# Exploring a nanobody interface with a DUF1573 protein

The target is a bacterial protein containing a DUF1573 domain. The site is mostly beta strands, with a hydrophobic patch, a stretch rich in polar side chains and adjoining loops.

Target sequence: MEPQVAVRQISAKRVATGTWTTEWEIRNLGAASLKILAARFPHGKFRWQELEFAPAIDLGSKEARKLKLEVRCEEPAGAEVENAFLILRVLQREEPWLILARLRVRVSEDGAPATTTELITAQRVGFSSQRAGG

Starting nanobody: QVQLVESGGGLVQAGGSLRLSCAASGSTVSSSITGWYRQAPGKQRELVATILPGDITLYADSVKGRFTISRDNAKNTVYLQMNSLKPEDTAVYYCRHLRLSGKSADDYWGQGTQVTVSS

Here is the predicted structure of the unmutated complex.
């Protein structure tokens, strides 16, 4: 059974020119507990290298957590970025998954990214002890 | 309507190379999530590589540095270049195509192509 989650941005605060701390609500909609191992923003205009959580974040059935994630977004006010992603690497029943949250980014007047989550999909990765490379 | 035609599998010695192709019709690969899964006998189907809109690529750790996923938008085709093949890469390889439309995705799978790597 694929992990089922809801993902939405709550806020963005400037920490430097073009760099934002974004706050996210992640809710486990499924019956199985999840462990969130890592998060990353791979799009070039809404980007941050993979951040591993130590310790991993436990997210029980129907539970929500708030996460603060840094992101680089230098687009001018009024810009839109399509096909940005938040990618979560998770474990469900000891099986590794990637959760892909597709985002539309709208840049507000102060330069802050405001995102809408358009779609969430999941991809099961292999059983090796590797971190998800995919 | 949406059809995926996989090709490029076969038998190859360890250390060899193969290139898989997934040609899509009825859906555009440049705006979709398209990739490759594999299933070895007795094992569950697992992600090998996928390419997202915006040319974002993701790889399983077991294939990083050996496999390259790419997209040719003019041919509406996604490729998997497999180098330095190992016997553990032996599996049926499936193209998976997630057509994105607004807040939904339609999931399509190819018929599979066999890759056998002999030692």
């Amino acid at each position: 059974m694929e992990p089922q989650v809801a993902v939405r941005q709550i806020s963005a605060k400037r920490v430097a020119t073009g760099t934002w701390t974004t706050e996210w609500e992640i809710r486990n909609l499924g019956a199985a507990s999840l462990k969130i191992l890592a998060a990353r923003f791979p799009h070039g205009k809404f980007r941050w290298q993979e951040l591993e959580f130590a310790p991993a974040i436990d997210l029980g059935s129907k539970e929500a957590r708030k996460l603060k994630l840094e992101v680089r977004c230098e687009e001018p006010a009024g810009a839109e970025v399509e096909n940005a992603f938040l990618i979560l690497r998770v474990l469900q029943r000891e099986e590794p998954w990637l959760i892909l949250a597709r985002l539309r980014v709208r840049v507000s007047e102060d330069g802050a990214p405001a995102t809408t989550t358009e779609l969430i999909t999941a991809q099961r990765v292999g059983f090796s002890s590797q971190r998800a490379g995919g | 309507q949406v059809q995926l035609v996989e090709s490029g599998g076969g038998l190859v010695q360890a250390g060899g190379s193969l290139r898989l192709s997934c040609a899509a019709s009825g859906s555009t690969v440049s705006s979709s999530i398209t990739g490759w899964y594999r299933q070895a006998p007795g094992k569950q189907r697992e992600l090998v590589a996928t390419i997202l809109p915006g040319d974002i690529t993701l790889y399983a750790d077991s294939v990083k540095g050996r496999f390259t996923i790419s997209r040719d938008n003019a041919k509406n085709t996604v490729y998997l270049q497999m180098n330095s093949l190992k016997p553990e890469d032996t599996a049926v390889y499936y193209c998976r195509h997630l057509r994105l439309s607004g807040k939904s995705a339609d999931d399509y799978w190819g018929q599979g192509t066999q890759v056998t790597v002999s030692s």

All structures and binding changes here come from computation, not from laboratory measurement. Residues are numbered sequentially along each chain, without an antibody numbering scheme.

At the start, the binder's CDR1 and CDR2 loops cover target Phe85, Ile87 and Leu100 and reach Pro42 and His43. CDR3 meets target Arg102, Glu118, Leu119 and Thr121, while the framework lies along target Gln123 through Gly126. Each mutant is made from, and compared with, the best design so far, called the working design.

## T50Y/Y59V

Q: What happens when CDR2 gains one tyrosine and loses another?

A: T50Y/Y59V is predicted to impair binding severely. Like Thr50, binder Tyr50 rests against target Gln123, and it adds a hydrogen bond to that residue, as do binder Tyr37 and Arg96. However, binder Leu47 loses contact with Gln123, and binder Lys103 with target Glu118. Position 59 has no stable target contact either way. The larger ring may disturb the surrounding fit despite the added hydrogen bonds.

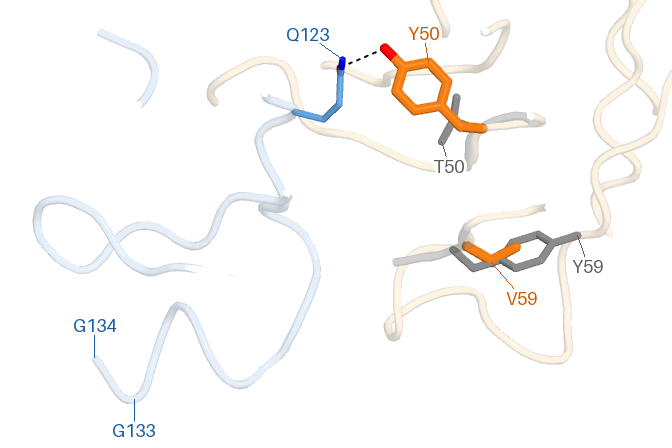
T50Y/Y59V with target Gln123, Gly133 and Gly134, showing old side chains in gray, new ones in orange and target residues in blue. The close-ups each come from a single predicted structure, whose polar contacts are dashed; the text goes by what most predictions agree on, which may be fewer bonds.

## G54N/L100I

Q: How does an added amide in CDR2 fare alongside a reshaped CDR3 side chain?

A: G54N/L100I outperforms the working design in silico. Binder Gly54 has no consistent partner, whereas Asn54 lies against target His43 and hydrogen-bonds to it. Binder Ile100 keeps leucine's contact with target Arg102 and also reaches Leu119, a natural hydrophobic partner. Elsewhere, binder Arg96 gains a hydrogen bond to the backbone of target Ala122. Either replacement could be responsible, and both are carried forward.

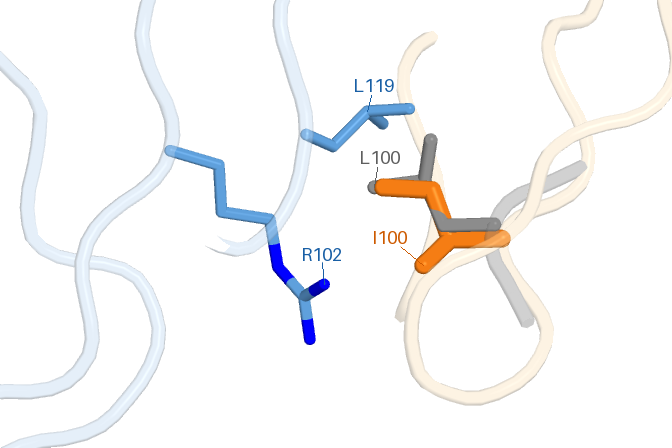
L100I beside target Arg102 and Leu119.

## P53G/I56V

Q: What comes of making two CDR2 residues smaller?

A: The calculation strongly disfavors P53G/I56V. In the working design, Pro53 sits against target Asn83 and Phe85, and Ile56 against target Pro42 and His43. The mutant cannot be placed reliably, so its contacts are unknown. Glycine may loosen a loop that proline restrains, while valine offers less packing surface.

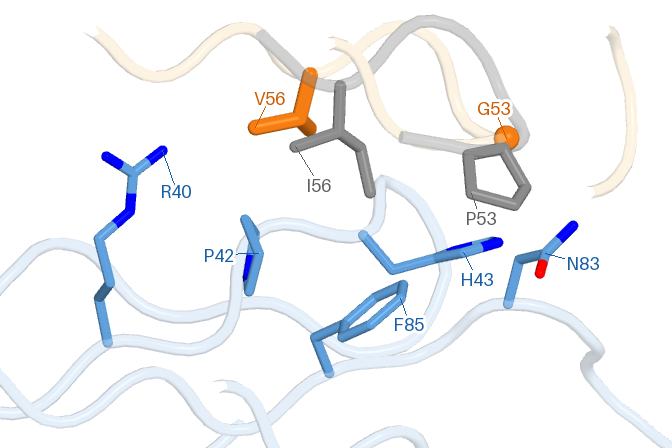
P53G/I56V with target Arg40, Pro42, His43, Asn83 and Phe85.

## L98F/G102L

Q: What does extra hydrophobic bulk do in CDR3?

A: With L98F/G102L, predicted binding is sharply reduced. Beforehand, binder Leu98 touches target Thr121, and the backbone of binder Gly102 hydrogen-bonds to target Arg102. No dependable complex emerges afterward. The ring may crowd the threonine, or leucine may resist a backbone shape that glycine adopts easily.

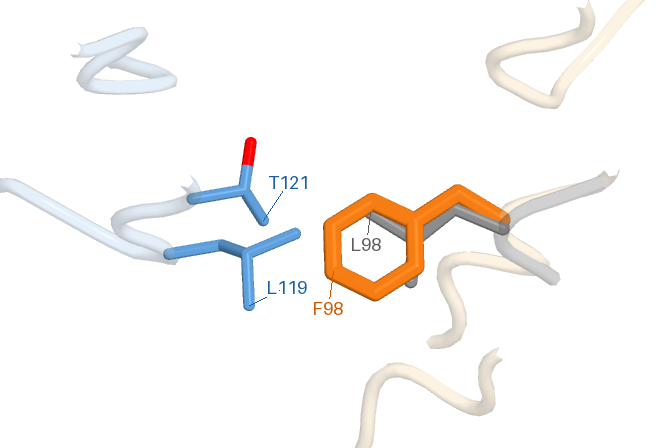
L98F overlaid on the earlier pose, near target Leu119 and Thr121.

## I33K/R96K/A105V

Q: How do two lysines and a valine affect the interface?

A: I33K/R96K/A105V is predicted to be highly damaging, and its binding position is uncertain. It alters the binder's contacts from Ile33 to target Phe85, Arg96 to the target Ala122 backbone, and Ala105 to target Leu119. Lys33 would bring charge to a hydrophobic patch, and Lys96 may not reproduce arginine's hydrogen-bond geometry, though neither effect is isolated.

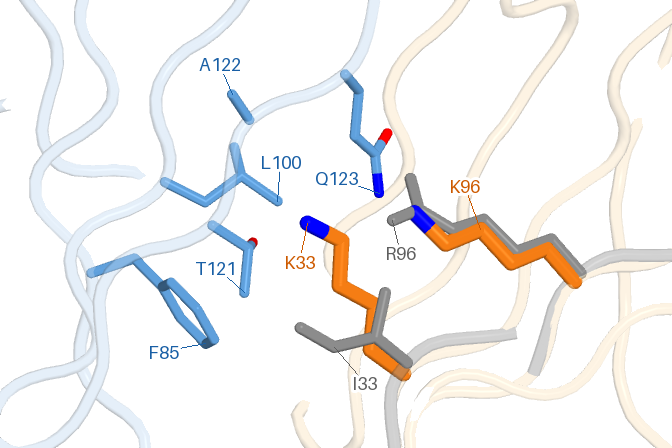
I33K and R96K superimposed on the earlier pose, with target Phe85, Leu100, Thr121, Ala122 and Gln123.

## I33V/L58K

Q: What about valine at position 33, with lysine at 58?

A: I33V/L58K underperforms badly in silico. Binder Leu58 normally nestles against target Ile87 and Leu100, while binder Ile33 meets target Phe85. With no trustworthy model of the mutant, the likely costs are inferred: a charge against nonpolar side chains and less coverage of the aromatic ring.

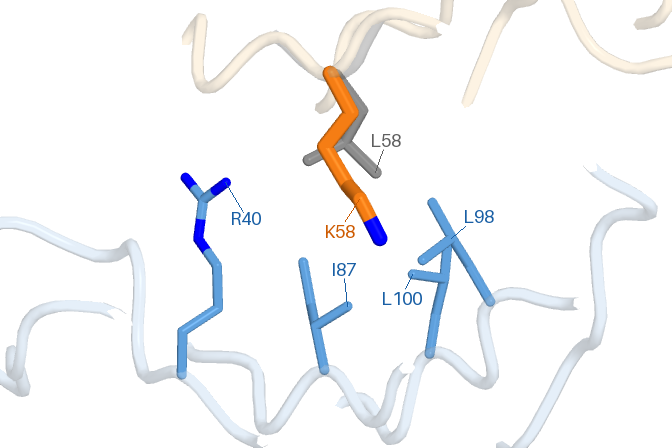
L58K laid over the earlier pose, with target Arg40, Ile87, Leu98 and Leu100.

## I33L/P53L/I100D

Q: What follows from two leucines near target Phe85 and an acid near target Arg102?

A: I33L/P53L/I100D is heavily disfavored by the calculation, which leaves the complex unresolved. Binder Ile33 and Pro53 both touch Phe85, and leucine changes their shapes. Aspartate could in principle pair with Arg102, but it lacks the nonpolar surface that binder Ile100 presents to that residue and to target Leu119.

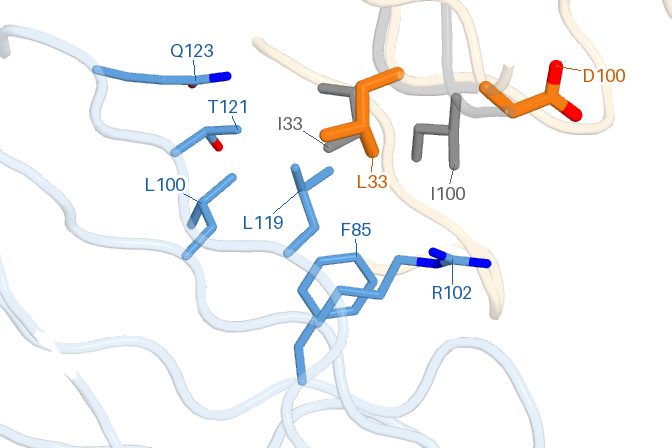
I33L and I100D on the earlier pose, with target residues including Phe85, Arg102 and Leu119.

## N54F/A105S

Q: What if a polar position turns aromatic and a nonpolar one turns polar?

A: Predicted binding is greatly reduced for N54F/A105S. Phenylalanine cannot make the side-chain hydrogen bonds available to binder Asn54 beside target His43. Serine puts a hydroxyl where binder Ala105 meets the greasy target Leu119. Either could matter, but the mutant's placement is too uncertain to tell.

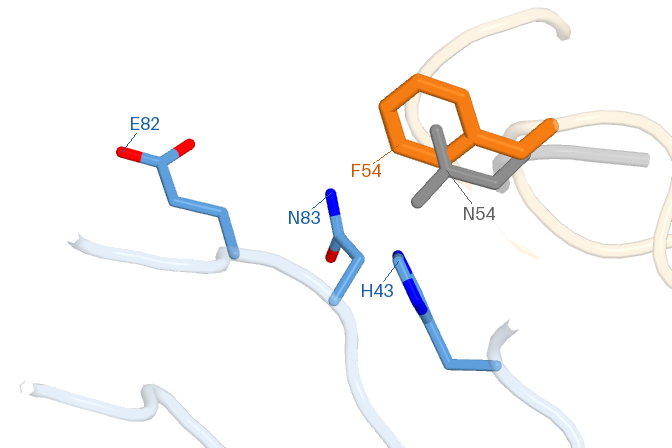
N54F overlaid on the earlier pose, beside target His43, Glu82 and Asn83.

## I33S/T50L

Q: How does the binder respond to gaining a hydroxyl at 33 and losing one at 50?

A: I33S/T50L is predicted to impair binding markedly, and no reliable arrangement is found. Serine would cover less of target Phe85 than binder Ile33 does. Leucine is larger than binder Thr50 and offers no polar group to the amide of target Gln123.

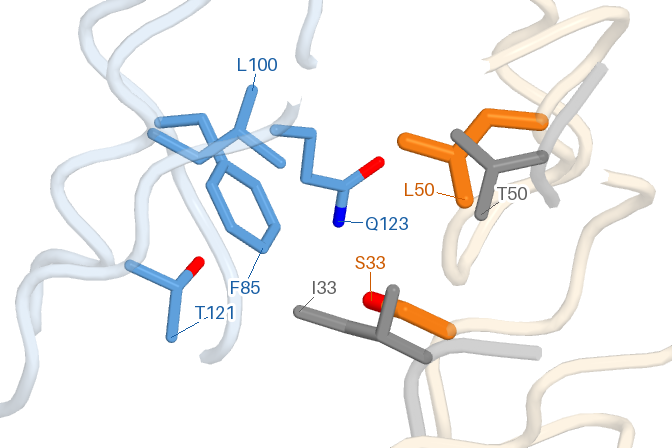
I33S/T50L with target Phe85, Leu100, Thr121 and Gln123.

## R96I/I100L/G102S

Q: What happens when position 100 returns to leucine amid two other CDR3 replacements?

A: R96I/I100L/G102S underperforms by a wide margin in silico, with no credible binding geometry. Isoleucine's side chain cannot replace the hydrogen bond from binder Arg96 to the target Ala122 backbone. The reversion may give up contact with target Leu119, and serine may alter the backbone through which binder Gly102 engages target Arg102.

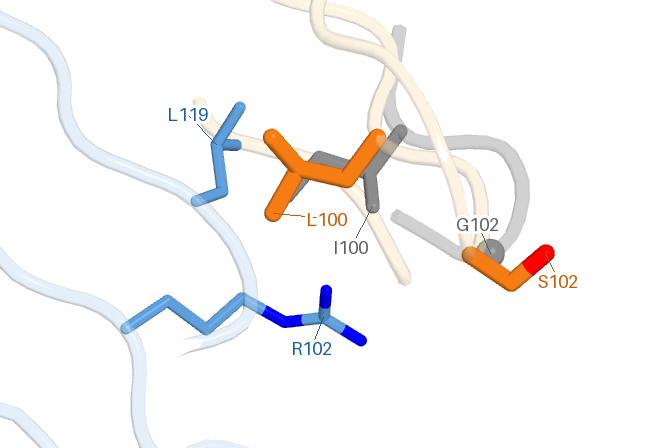
I100L and G102S mapped onto the earlier pose, near target Arg102 and Leu119.

## I56S/L58I/K103R

Q: What does a CDR2 serine do together with two conservative replacements?

A: I56S/L58I/K103R is predicted to be advantageous. Binder Ser56 retains contact with target Pro42 and trades packing against His43 for a hydrogen bond to its backbone. Binder Ile58 keeps target Ile87 and Leu100 covered. Where binder Lys103 leans on target Glu118, Arg103 only grazes Thr116, Glu118 and Leu119.

Nearby, binder Asn54 leaves His43 to contact target Asn83 and hydrogen-bond to its backbone, and binder Thr50 gains a hydrogen bond to target Gln123. This rearranged polar network may explain the gain. All three replacements join the working design.

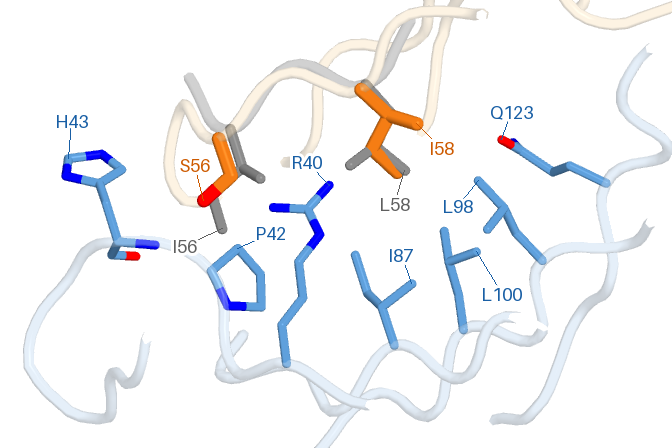
I56S and L58I among target residues including Pro42, His43, Ile87 and Leu100.

## T57Y/R96Y

Q: How do tyrosines fare at positions 57 and 96?

A: T57Y/R96Y is strongly disfavored by the calculation. Binder Thr57 only brushes target Arg40, whereas binder Arg96 hydrogen-bonds to the target Ala122 backbone. A rigid ring may be unable to make that bond, though the mutant yields no dependable structure in which to check.

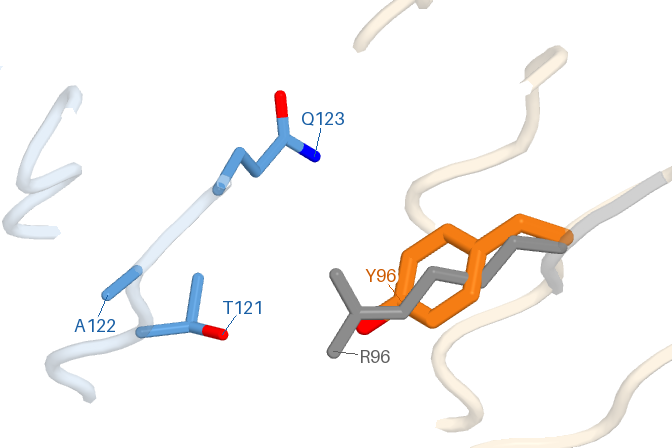
R96Y superimposed on the earlier pose, with target Thr121, Ala122 and Gln123.

## T50I/P53L/G102Y

Q: What is the effect of larger side chains across CDR2 and CDR3?

A: T50I/P53L/G102Y is predicted to be very damaging, and its contacts cannot be assigned. Isoleucine removes the hydroxyl of binder Thr50, a hydrogen-bond partner for target Gln123. Replacing binder Pro53 and Gly102 may reshape the loops where they meet target Asn83 and Phe85 on one side and Arg102 on the other.

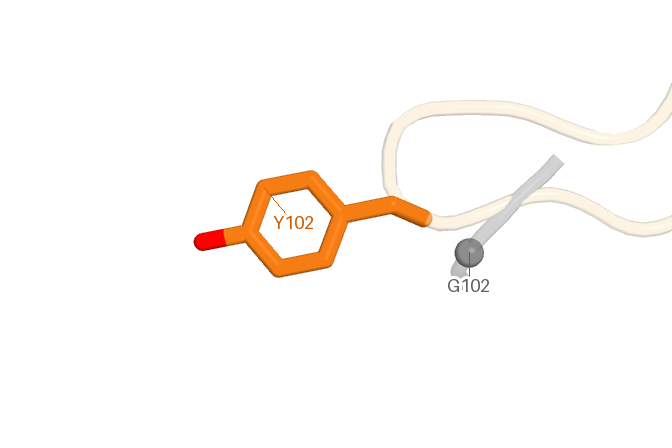
G102Y laid over the earlier pose, with no target residue near enough to draw.

## T50S/D107S

Q: What do serines bring to positions 50 and 107?

A: Predicted binding is improved with T50S/D107S, and both replacements are kept. Binder Ser50 preserves the hydrogen bond to target Gln123 while shedding threonine's packing against it, which suggests that the hydroxyl is the useful part. Binder position 107 loses a negative charge but has no lasting target contact before or after. The contacts alone do not explain the gain.

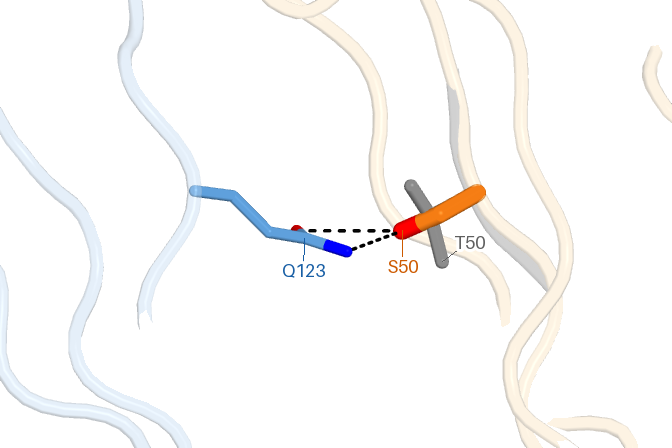
T50S beside target Gln123.

## L52I/S56N/I100W

Q: How does tryptophan in CDR3 combine with two modest CDR2 replacements?

A: L52I/S56N/I100W greatly underperforms the working design in silico. Before the change, binder Leu52 contacts target Phe85, Ser56 contacts target Pro42, and Ile100 spans target Arg102 and Leu119. Tryptophan may be too large there, or the CDR2 shapes may fit poorly, but the modelled placement is too doubtful to decide.

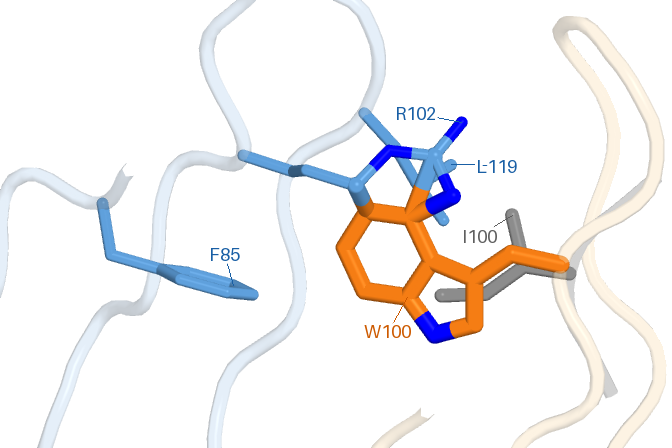
I100W with target Phe85, Arg102 and Leu119.

## S56N/G102M

Q: What results from pairing asparagine at 56 with methionine at 102?

A: S56N/G102M is predicted to impair binding substantially, leaving no well-defined complex. Asparagine needs more room than binder Ser56 beside target Pro42, and methionine may disturb the backbone hydrogen bond from binder Gly102 to target Arg102. Every mutant that replaces this glycine fares poorly, though always with other replacements present.

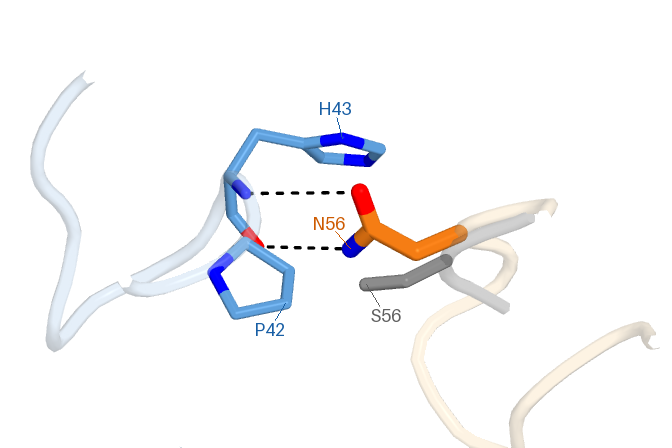
S56N next to target Pro42 and His43.

## The resulting design

The overall best design comes from the T50S/D107S step and far outperforms the starting nanobody in silico. It carries T50S/G54N/I56S/L58I/L100I/K103R/D107S, and its interface is predicted with confidence. In this model, binder Arg103 settles against target Glu118, and binder Ser56 touches target Pro42 without the earlier hydrogen bond to His43.

Final sequence: QVQLVESGGGLVQAGGSLRLSCAASGSTVSSSITGWYRQAPGKQRELVASILPNDSTIYADSVKGRFTISRDNAKNTVYLQMNSLKPEDTAVYYCRHLRISGRSADSYWGQGTQVTVSS

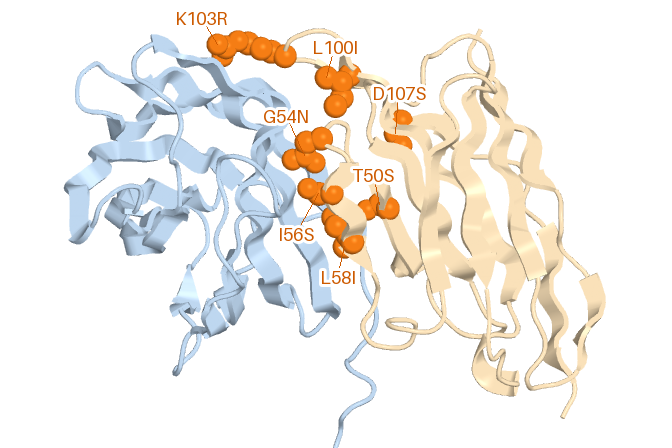
The whole final complex, with the target pale blue, the binder pale orange and side chains that differ from the start as orange spheres.

## What this target wants from a binder

The predictions favor nonpolar side chains over the hydrophobic patch: binder Ile33, Leu52 and Pro53 around target Phe85, and isoleucine or leucine at binder position 58 against target Ile87 and Leu100. In CDR3, they favor aliphatic residues, with Leu98 on target Thr121, Ile100 across target Arg102 and Leu119, and Ala105 on Leu119.

Around these, the calculations prefer compact polar residues in CDR2: Ser50 for target Gln123, Asn54 for the target Asn83 backbone and Ser56 beside target Pro42. The favored designs also keep Arg96 for the target Ala122 backbone, Gly102 for target Arg102 and a basic residue at 103 near target Glu118. Framework Gln44, Glu46 and Leu47, never varied, line target Gln123 through Gly126, with hydrogen bonds to Arg124.

The predictions argue against lysine on the hydrophobic patch, bulky residues at binder position 50, aromatic rings at 54, 98 or 100, an acid at 100, and replacing Ile33, Pro53, Arg96 or Gly102. Because every mutant combines replacements, each single-position preference remains an inference.